# Designing a minibinder for a zinc ribbon domain-containing protein

The target is a zinc ribbon domain-containing protein from Eubacteriales.

Target sequence: MKEALLELRKKYGLSQYSMAQKLYVTRQAVSRWECGETVPNLETLKRISTQFEIGLNELLGIPLTGICQSCGMPLSQETFAQEDESSLNQNYCKWCYENGDFITDCTMDEMVEQCIPHMGWEDNDKCREFLKGVMVNLERWK

Starting binder: MSAAVEISEELFFLVAMDEDPRELIAFLERIARESPSEEDRELGQYVANIMKEALRKEEEEANQ

In silico complex, binder last:
């Protein structure tokens, strides 16, 4: 985790102080995370994930090939879409893409609205903003 | 299904669905004890340790 947190801060060109302000923590807390002395509390982990658009799996160093470029779910060997009878598409999940085409022809906003009920958040407006933040960076919606 | 995939799905739902972190930790500890793959057991324990510490700090701060 400490390596991923350091690289994330470098990616955004932030000082420890600036990162601490964004996350509502002290600079010392950020320093301790990067030294491996402590980990962020749970709320802060979630805030890092949403604010910097990084999955907790990636932050924790769990090896995955990526996320679905249509819906944002994590991808694995079992969830890759089929490109044709003999090959997989490693950019999309099997629920979004099949045989060279997207299964549903929709806009990004329509995809977000379709996903909200499945997320189970009580605050749909927060859920919508989270999903928009994820999907705006996905290849299908660029 | 590999433990890396299952753990990653649960982590995604923790953030996206605001699920109870204690259920995630129980799942991870089961992987750490019972998975037939040593690699998967080590992964489950690694993630479980981090999530337990993160939850402990969260609860500590809520009590102050």
């Amino acid at each position: 985790m400490k390596e991923a947190l350091l690289e994330l801060r470098k990616k955004y060109g932030l000082s420890q102080y600036s990162m601490a302000q964004k996350l509502y923590v002290t600079r010392q807390a950020v320093s301790r995370w990067e030294c491996g002395e402590t980990v962020p509390n749970l709320e802060t982990l979630k805030r890092i994930s949403t604010q910097f658009e990084i999955g907790l799996n990636e932050l924790l160093g769990i090896p995955l090939t990526g996320i679905c470029q249509s819906c944002g779910m994590p991808l694995s060997q079992e969830t890759f879409a089929q490109e044709d009878e003999s090959s997989l598409n490693q950019n999309y999940c099997k629920w979004c893409y099949e045989n060279g085409d997207f299964i549903t022809d929709c806009t990004m906003d329509e995809m977000v609205e379709q996903c909200i009920p499945h997320m189970g958040w009580e605050d749909n407006d927060k859920c919508r903003e989270f999903l928009k933040g994820v999907m705006v960076n996905l290849e299908r919606w660029k | 299904m590999s433990a890396a995939v299952e753990i990653s799905e649960e982590l995604f739902f923790l953030v996206a669905m605001d699920e109870d972190p204690r259920e995630l930790i129980a799942f991870l500890e089961r992987i750490a004890r019972e998975s037939p793959s040593e690699e998967d057991r080590e992964l489950g324990q690694y993630v479980a340790n981090i999530m337990k510490e993160a939850l402990r700090k969260e609860e500590e701060e809520a009590n102050q």

All structures and effects on binding described here are computed, not measured.

## Helix 1 and the far end of helix 3

Does the F12N mutant hold the target more tightly? Seemingly yes, by prediction. In binder helix 1, F12 packs against target M119. N12 instead hydrogen-bonds to the target's L56 backbone and N57 and touches G133, suggesting that a small amide suits this site. This mutant becomes the current lead.

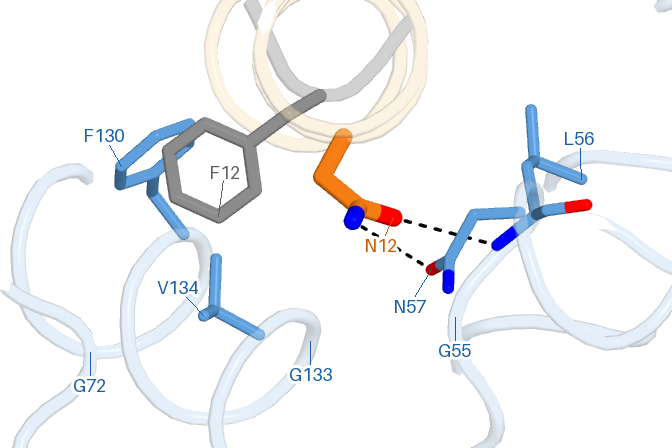
F12N near target L56, N57 and G133, with the old side chain gray, the new one orange and target residues blue. Here and below, any dashes link polar atoms that lie close in one sampled model; the discussion ignores those that don't recur across predictions.

Would you expect S2Y/A54W to destabilise the complex? Yes, severe destabilisation is predicted, and no reliable pose emerges. Binder S2 has no lasting contact, whereas A54 in helix 3 sits against target N41 and shares a backbone hydrogen bond with L42. Tryptophan may not fit there, though neither mutation is tested alone.

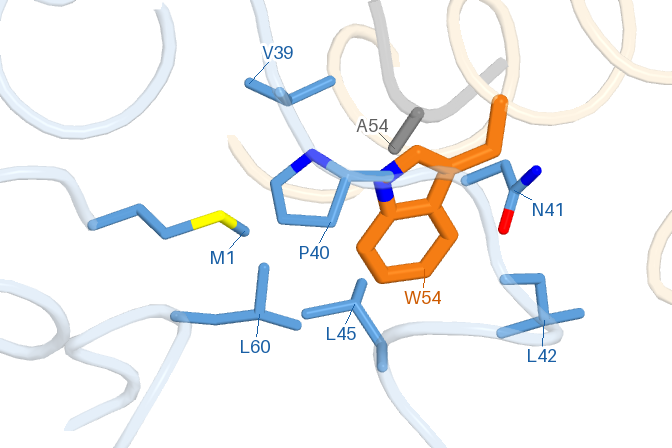
A54W near target N41 and L42.

How does F13R change binding? It leaves predicted binding about as is. This helix 1 position trades contact with target F130 for W121, perhaps an even exchange. The current lead stays.

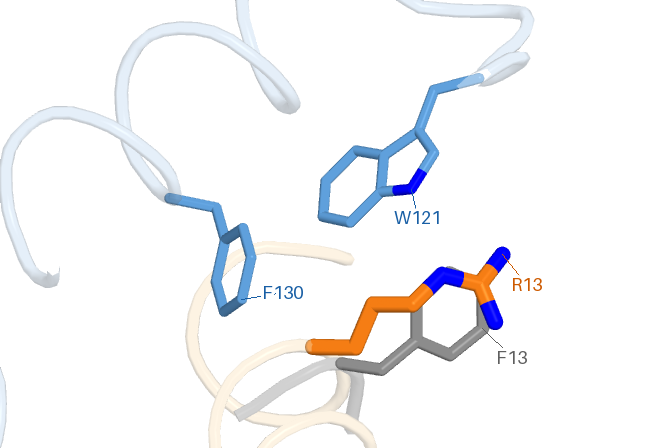
F13R near target W121 and F130.

Is L14V/E58Q better, worse or the same as the current lead? Worse, as modelled. The shorter V14 loses leucine's contact with target K46. In helix 3, Q58 keeps a hydrogen bond to the target's E43 backbone, loses one to L42 and packs against N41. Binder N12 also loses its bond to target N57. The two mutations' effects cannot be separated here.

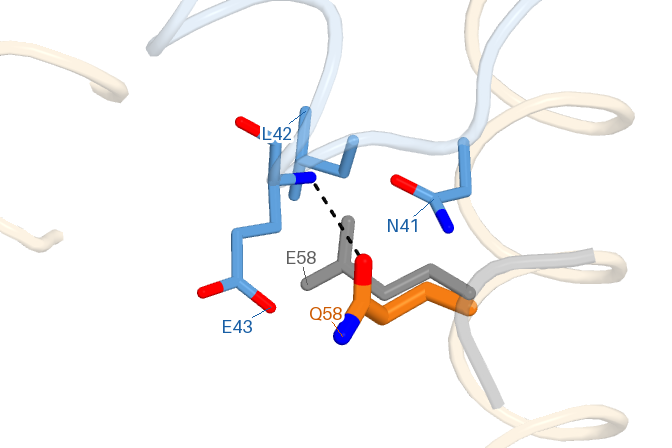
E58Q near target N41, L42 and E43.

Does N12Y tighten the binder's hold? Seemingly not; its predicted grip loosens. Tyrosine lies against target M119 and F130, giving up the hydrogen bonds to L56 and N57. Both rings seen at this position fare worse than asparagine, so those bonds probably matter more than bulk.

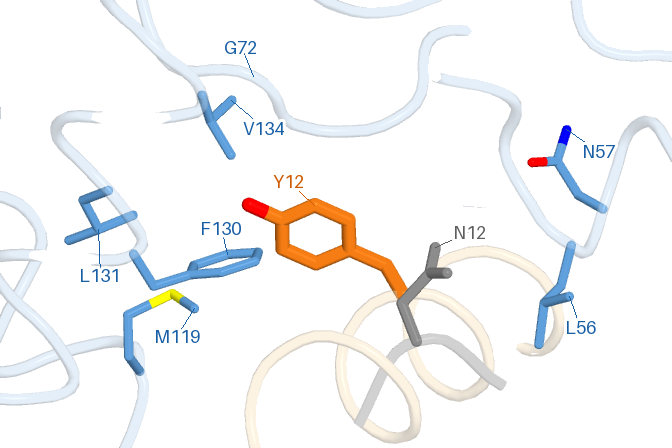
N12Y near target L56, N57, M119 and F130.

Would you expect L11V to destabilise the complex? Yes, the model suggests so. Both side chains touch target L56, N57 and L60 from helix 1, so the contacts offer no clear explanation. The shorter valine may fill the space less well.

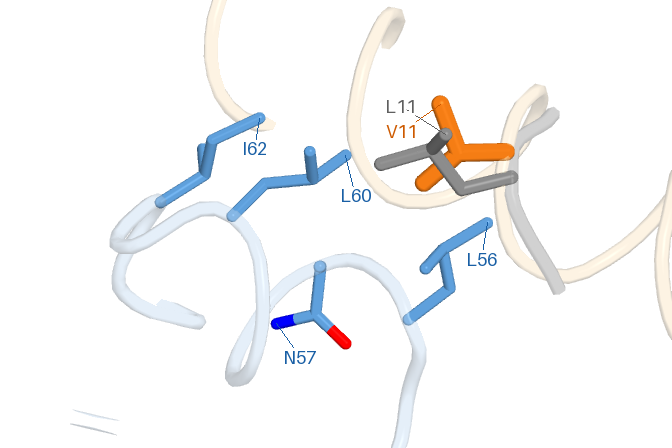
L11V near target L56, N57 and L60.

What does A16W do to binding? It sharply erodes predicted binding. In helix 1, A16 only grazes target E129, and W16 finds no stable partner. Binder E58 also stops packing against target E43, hinting that the large ring disturbs the wider fit.

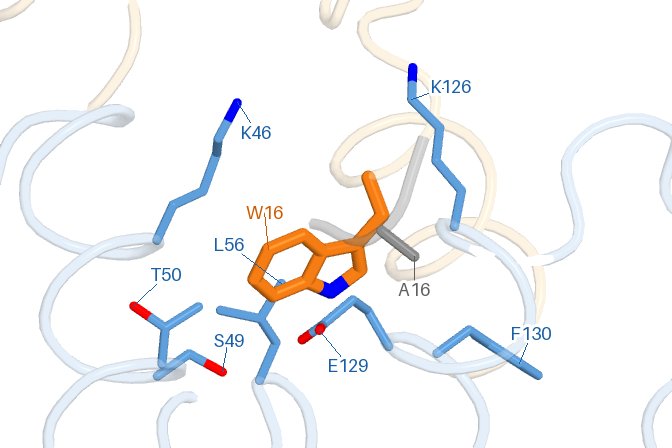
A16W near target K126, E129 and F130.

How does F13R/E58Q compare with the current lead? It is predicted to bind better. R13 again contacts target W121, while Q58 packs against N41, L42 and E43 and keeps the bond to the E43 backbone. Since F13R alone changes little, removing a negative charge beside target E43 plausibly helps, at least alongside R13. Both mutations enter the current lead.

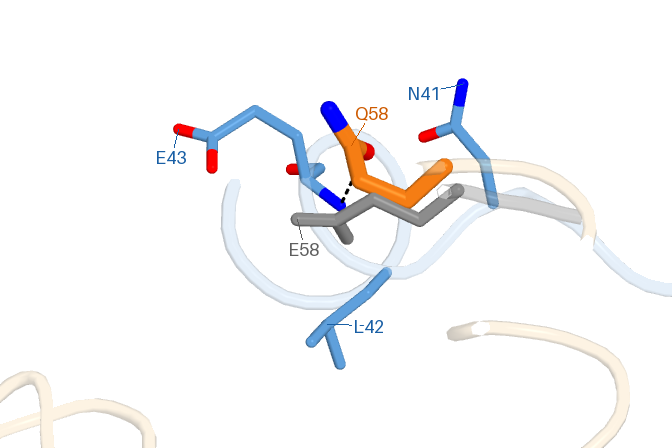
E58Q near target N41, L42 and E43.

Does A16M/Q58L hold on more tightly? Seemingly not; the predicted grip is far weaker, with no dependable pose. In the current lead, the backbone of A16 hydrogen-bonds to target K126, and Q58 bonds to the target's E43 backbone. Leucine's side chain cannot hydrogen-bond and methionine adds bulk, so either could be responsible.

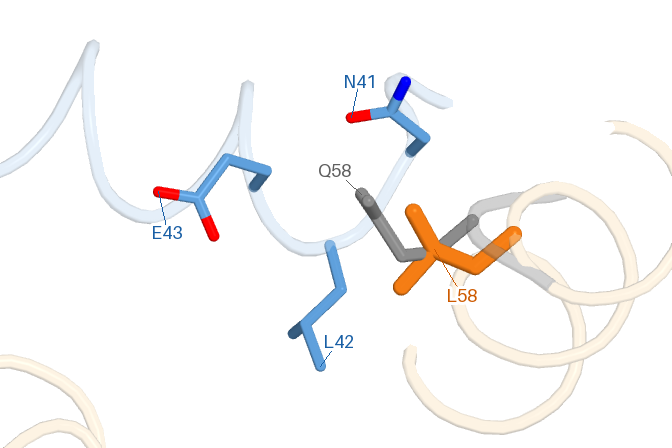
Q58L laid onto the earlier design's pose, near target N41, L42 and E43.

## The patch around target K46

Would you expect V15H to destabilise the complex? Yes, greatly: the prediction no longer settles on a pose. V15, late in binder helix 1, nestles against target K46, S49 and L56. A larger, more polar ring probably fits this niche poorly.

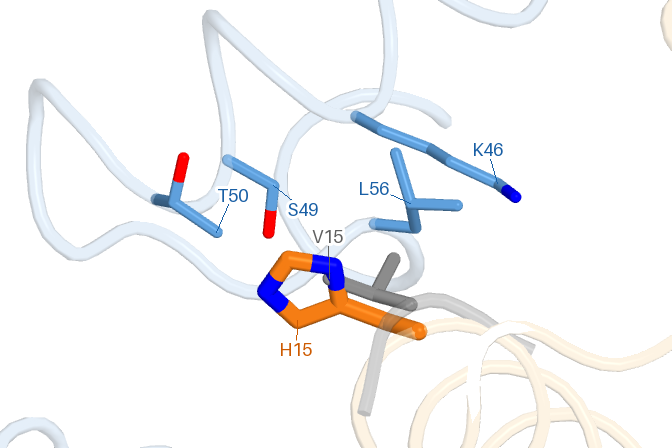
V15H laid onto the earlier design's pose, near target K46, S49 and L56.

How does D18A affect binding? It erodes predicted binding severely, leaving the binder's placement uncertain. D18, in the loop after helix 1, forms a salt bridge with target K46, which alanine cannot make.

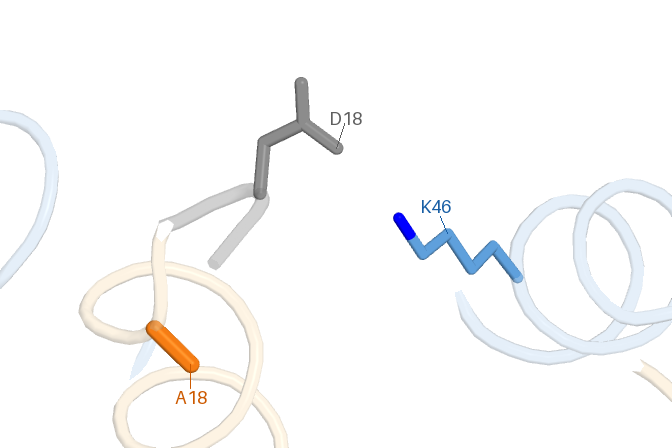
D18A laid onto the earlier design's pose, near target K46.

Is D18E better, worse or the same? About the same in the model, and the current lead keeps D18. The longer E18 makes no persistent target contact, so a fixed salt bridge appears dispensable. Taken with D18A, this suggests that a negative charge near target K46 may be what counts.

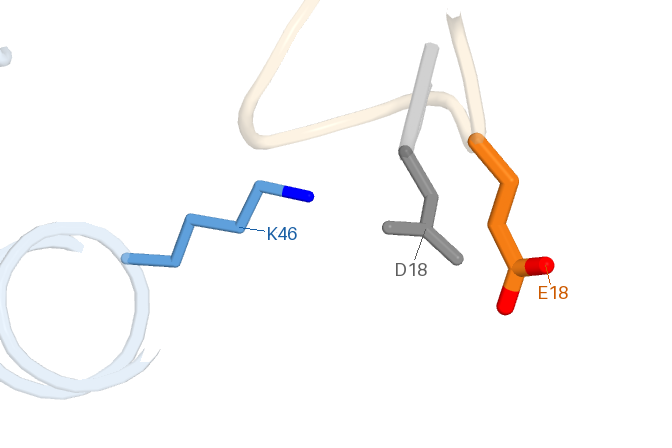
D18E near target K46.

## Both helices along target L56 to I67 and beside L42

Does L43M/Y46F grip the target more tightly? Seemingly not; its computed grip loosens. In binder helix 3, M43 touches target I62 just as leucine does. F46 lacks the hydroxyl that bonds Y46 to the target's L60 backbone, and only brushes that residue. The lost bond is a plausible cause, though it is not isolated.

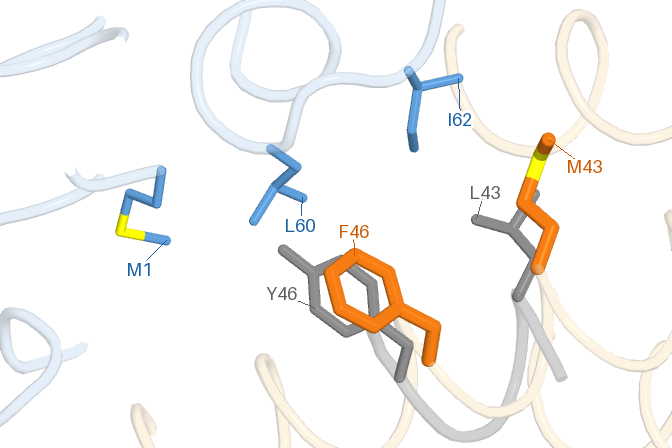
L43M/Y46F near target L60 and I62.

Would you expect E9F to destabilise the complex? No, it is predicted to stabilise it. In helix 1, E9 touches only target F130, whereas F9 reaches L64, I67, F130 and V134. This hydrophobic cluster likely prefers a ring to a carboxylate. Binder R13 also gains contact with target F130. E9F joins the current lead.

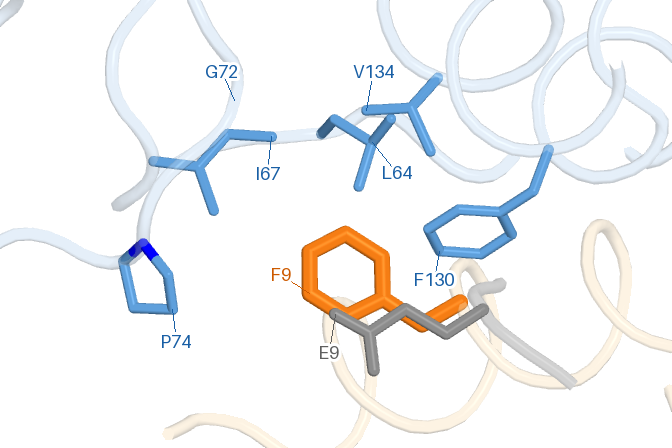
E9F near target L64, I67, F130 and V134.

How does V5T/Q58E change binding? Predicted binding hardly moves, so the current lead stands. Early in helix 1, T5 swaps valine's packing on target I67 for hydrogen bonds to T65, and binder F9 loses I67 too. E58 regains a bond to the target's L42 backbone but brings a like charge close to E43. Gains and losses may cancel.

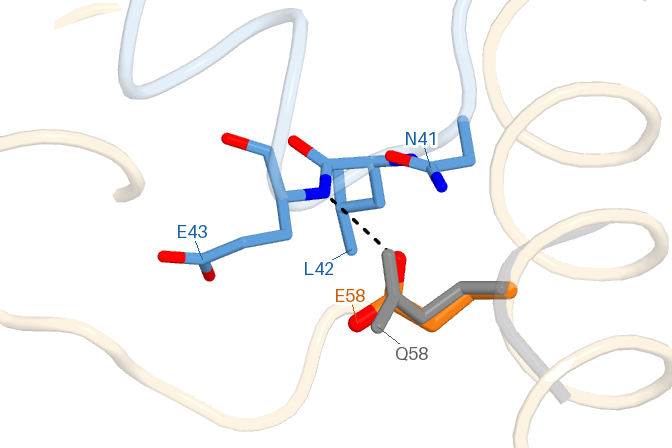
Q58E near target N41, L42 and E43.

How does A16W/Q58M compare with the current lead? It is predicted to bind worse. Binder position 16 shifts from target E129 and F130 to K46, S49, T50, L56 and G133, while M58 loses the bond to the target's E43 backbone. Binder S8 and F9 both lose target L64. Tryptophan may gain its contacts by displacing the helix, though Q58M could also contribute.

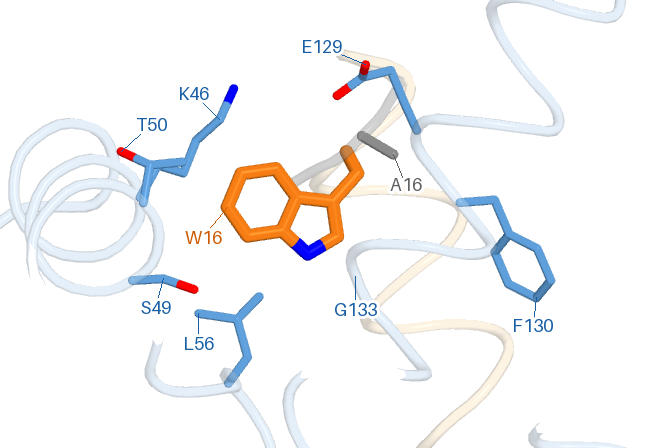
A16W near target K46, S49, T50, L56, E129 and F130.

Does N49D/M51F hold on more tightly? Seemingly not; the modelled grip weakens. In binder helix 3, position 49 has no regular target contact before or after. M51 only skims target L42 and L60, whereas F51 packs against L42 and L56. However, binder Y46 loses its bond to target L60, and binder F9 loses target L64. The ring may disturb the fit, but an effect of D49 cannot be excluded.

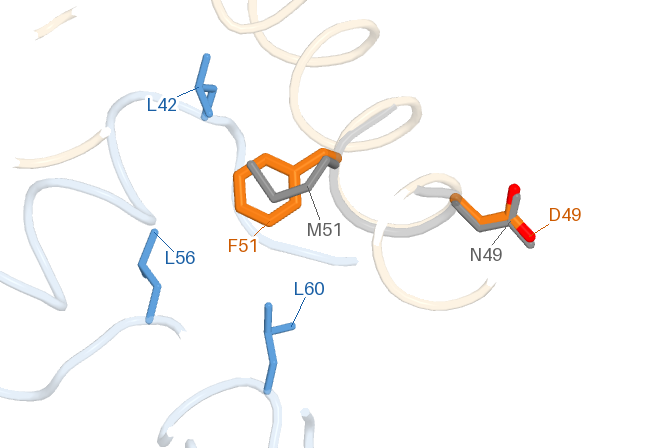
N49D/M51F near target L42, L56 and L60.

Would you expect L55Y to destabilise the complex? Yes, the predicted loss is large. Tyrosine turns a glancing contact between helix 3 and target L42 into fuller packing, but binder S8 loses target N57 and L64, and binder F9 loses target L64. New contacts near the binder's N-terminus suggest that it shifts to accommodate the ring.

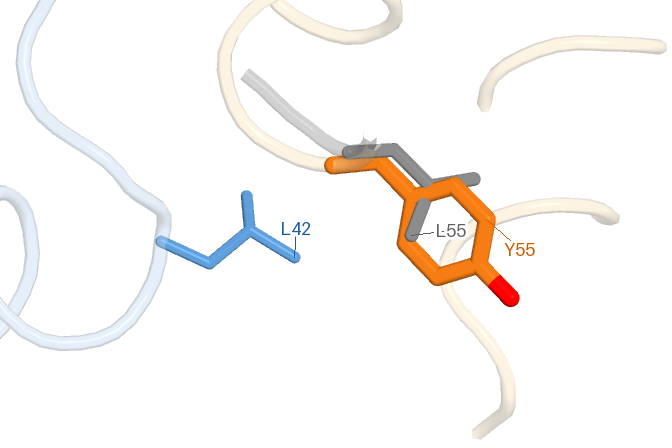
L55Y near target L42.

## The whole interface

The best design carries E9F/F12N/F13R/E58Q. It is predicted to bind far better than the starting binder, with a confidently modelled interface.

Final binder: MSAAVEISFELNRLVAMDEDPRELIAFLERIARESPSEEDRELGQYVANIMKEALRKQEEEANQ

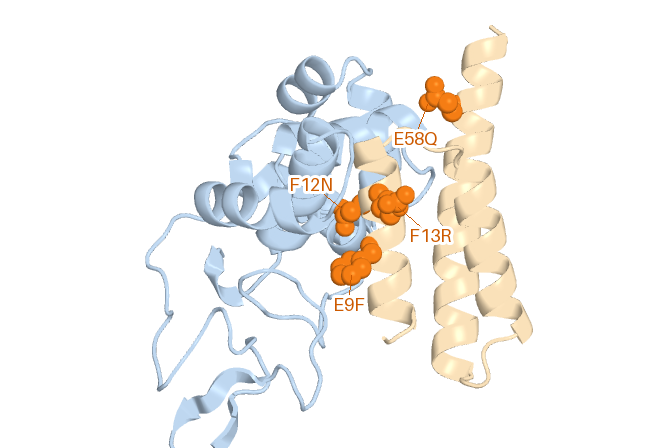
The final complex, with the target pale blue, the binder pale orange and side chains that differ from the start as orange spheres.

On binder helix 1, the predictions favor an aromatic F9 in the target's cluster of L64, I67, F130 and V134, and a small, hydrogen-bonding N12 beside target L56 and N57. They favor leucine at binder position 11, valine at 15 and alanine at 16, and tolerate phenylalanine or arginine at 13. The following loop does best with an acidic residue at 18, near target K46.

On helix 3, the predictions favor keeping Y46 for its bond to target L60, and A54 against target N41 and L42. Glutamine suits binder position 58 beside target E43, although its edge over glutamate depends on the accompanying mutations.

They disfavor rings at binder positions 12, 15, 16 and 55, shortening L11 and removing the charge at 18. The evidence against bulk at 51 and 54, a shorter residue at 14 and hydrophobic residues at 58 comes only from double mutants. Extra packing at one position often comes with lost contacts elsewhere, so the predictions favor side chains that leave the rest of the interface in place.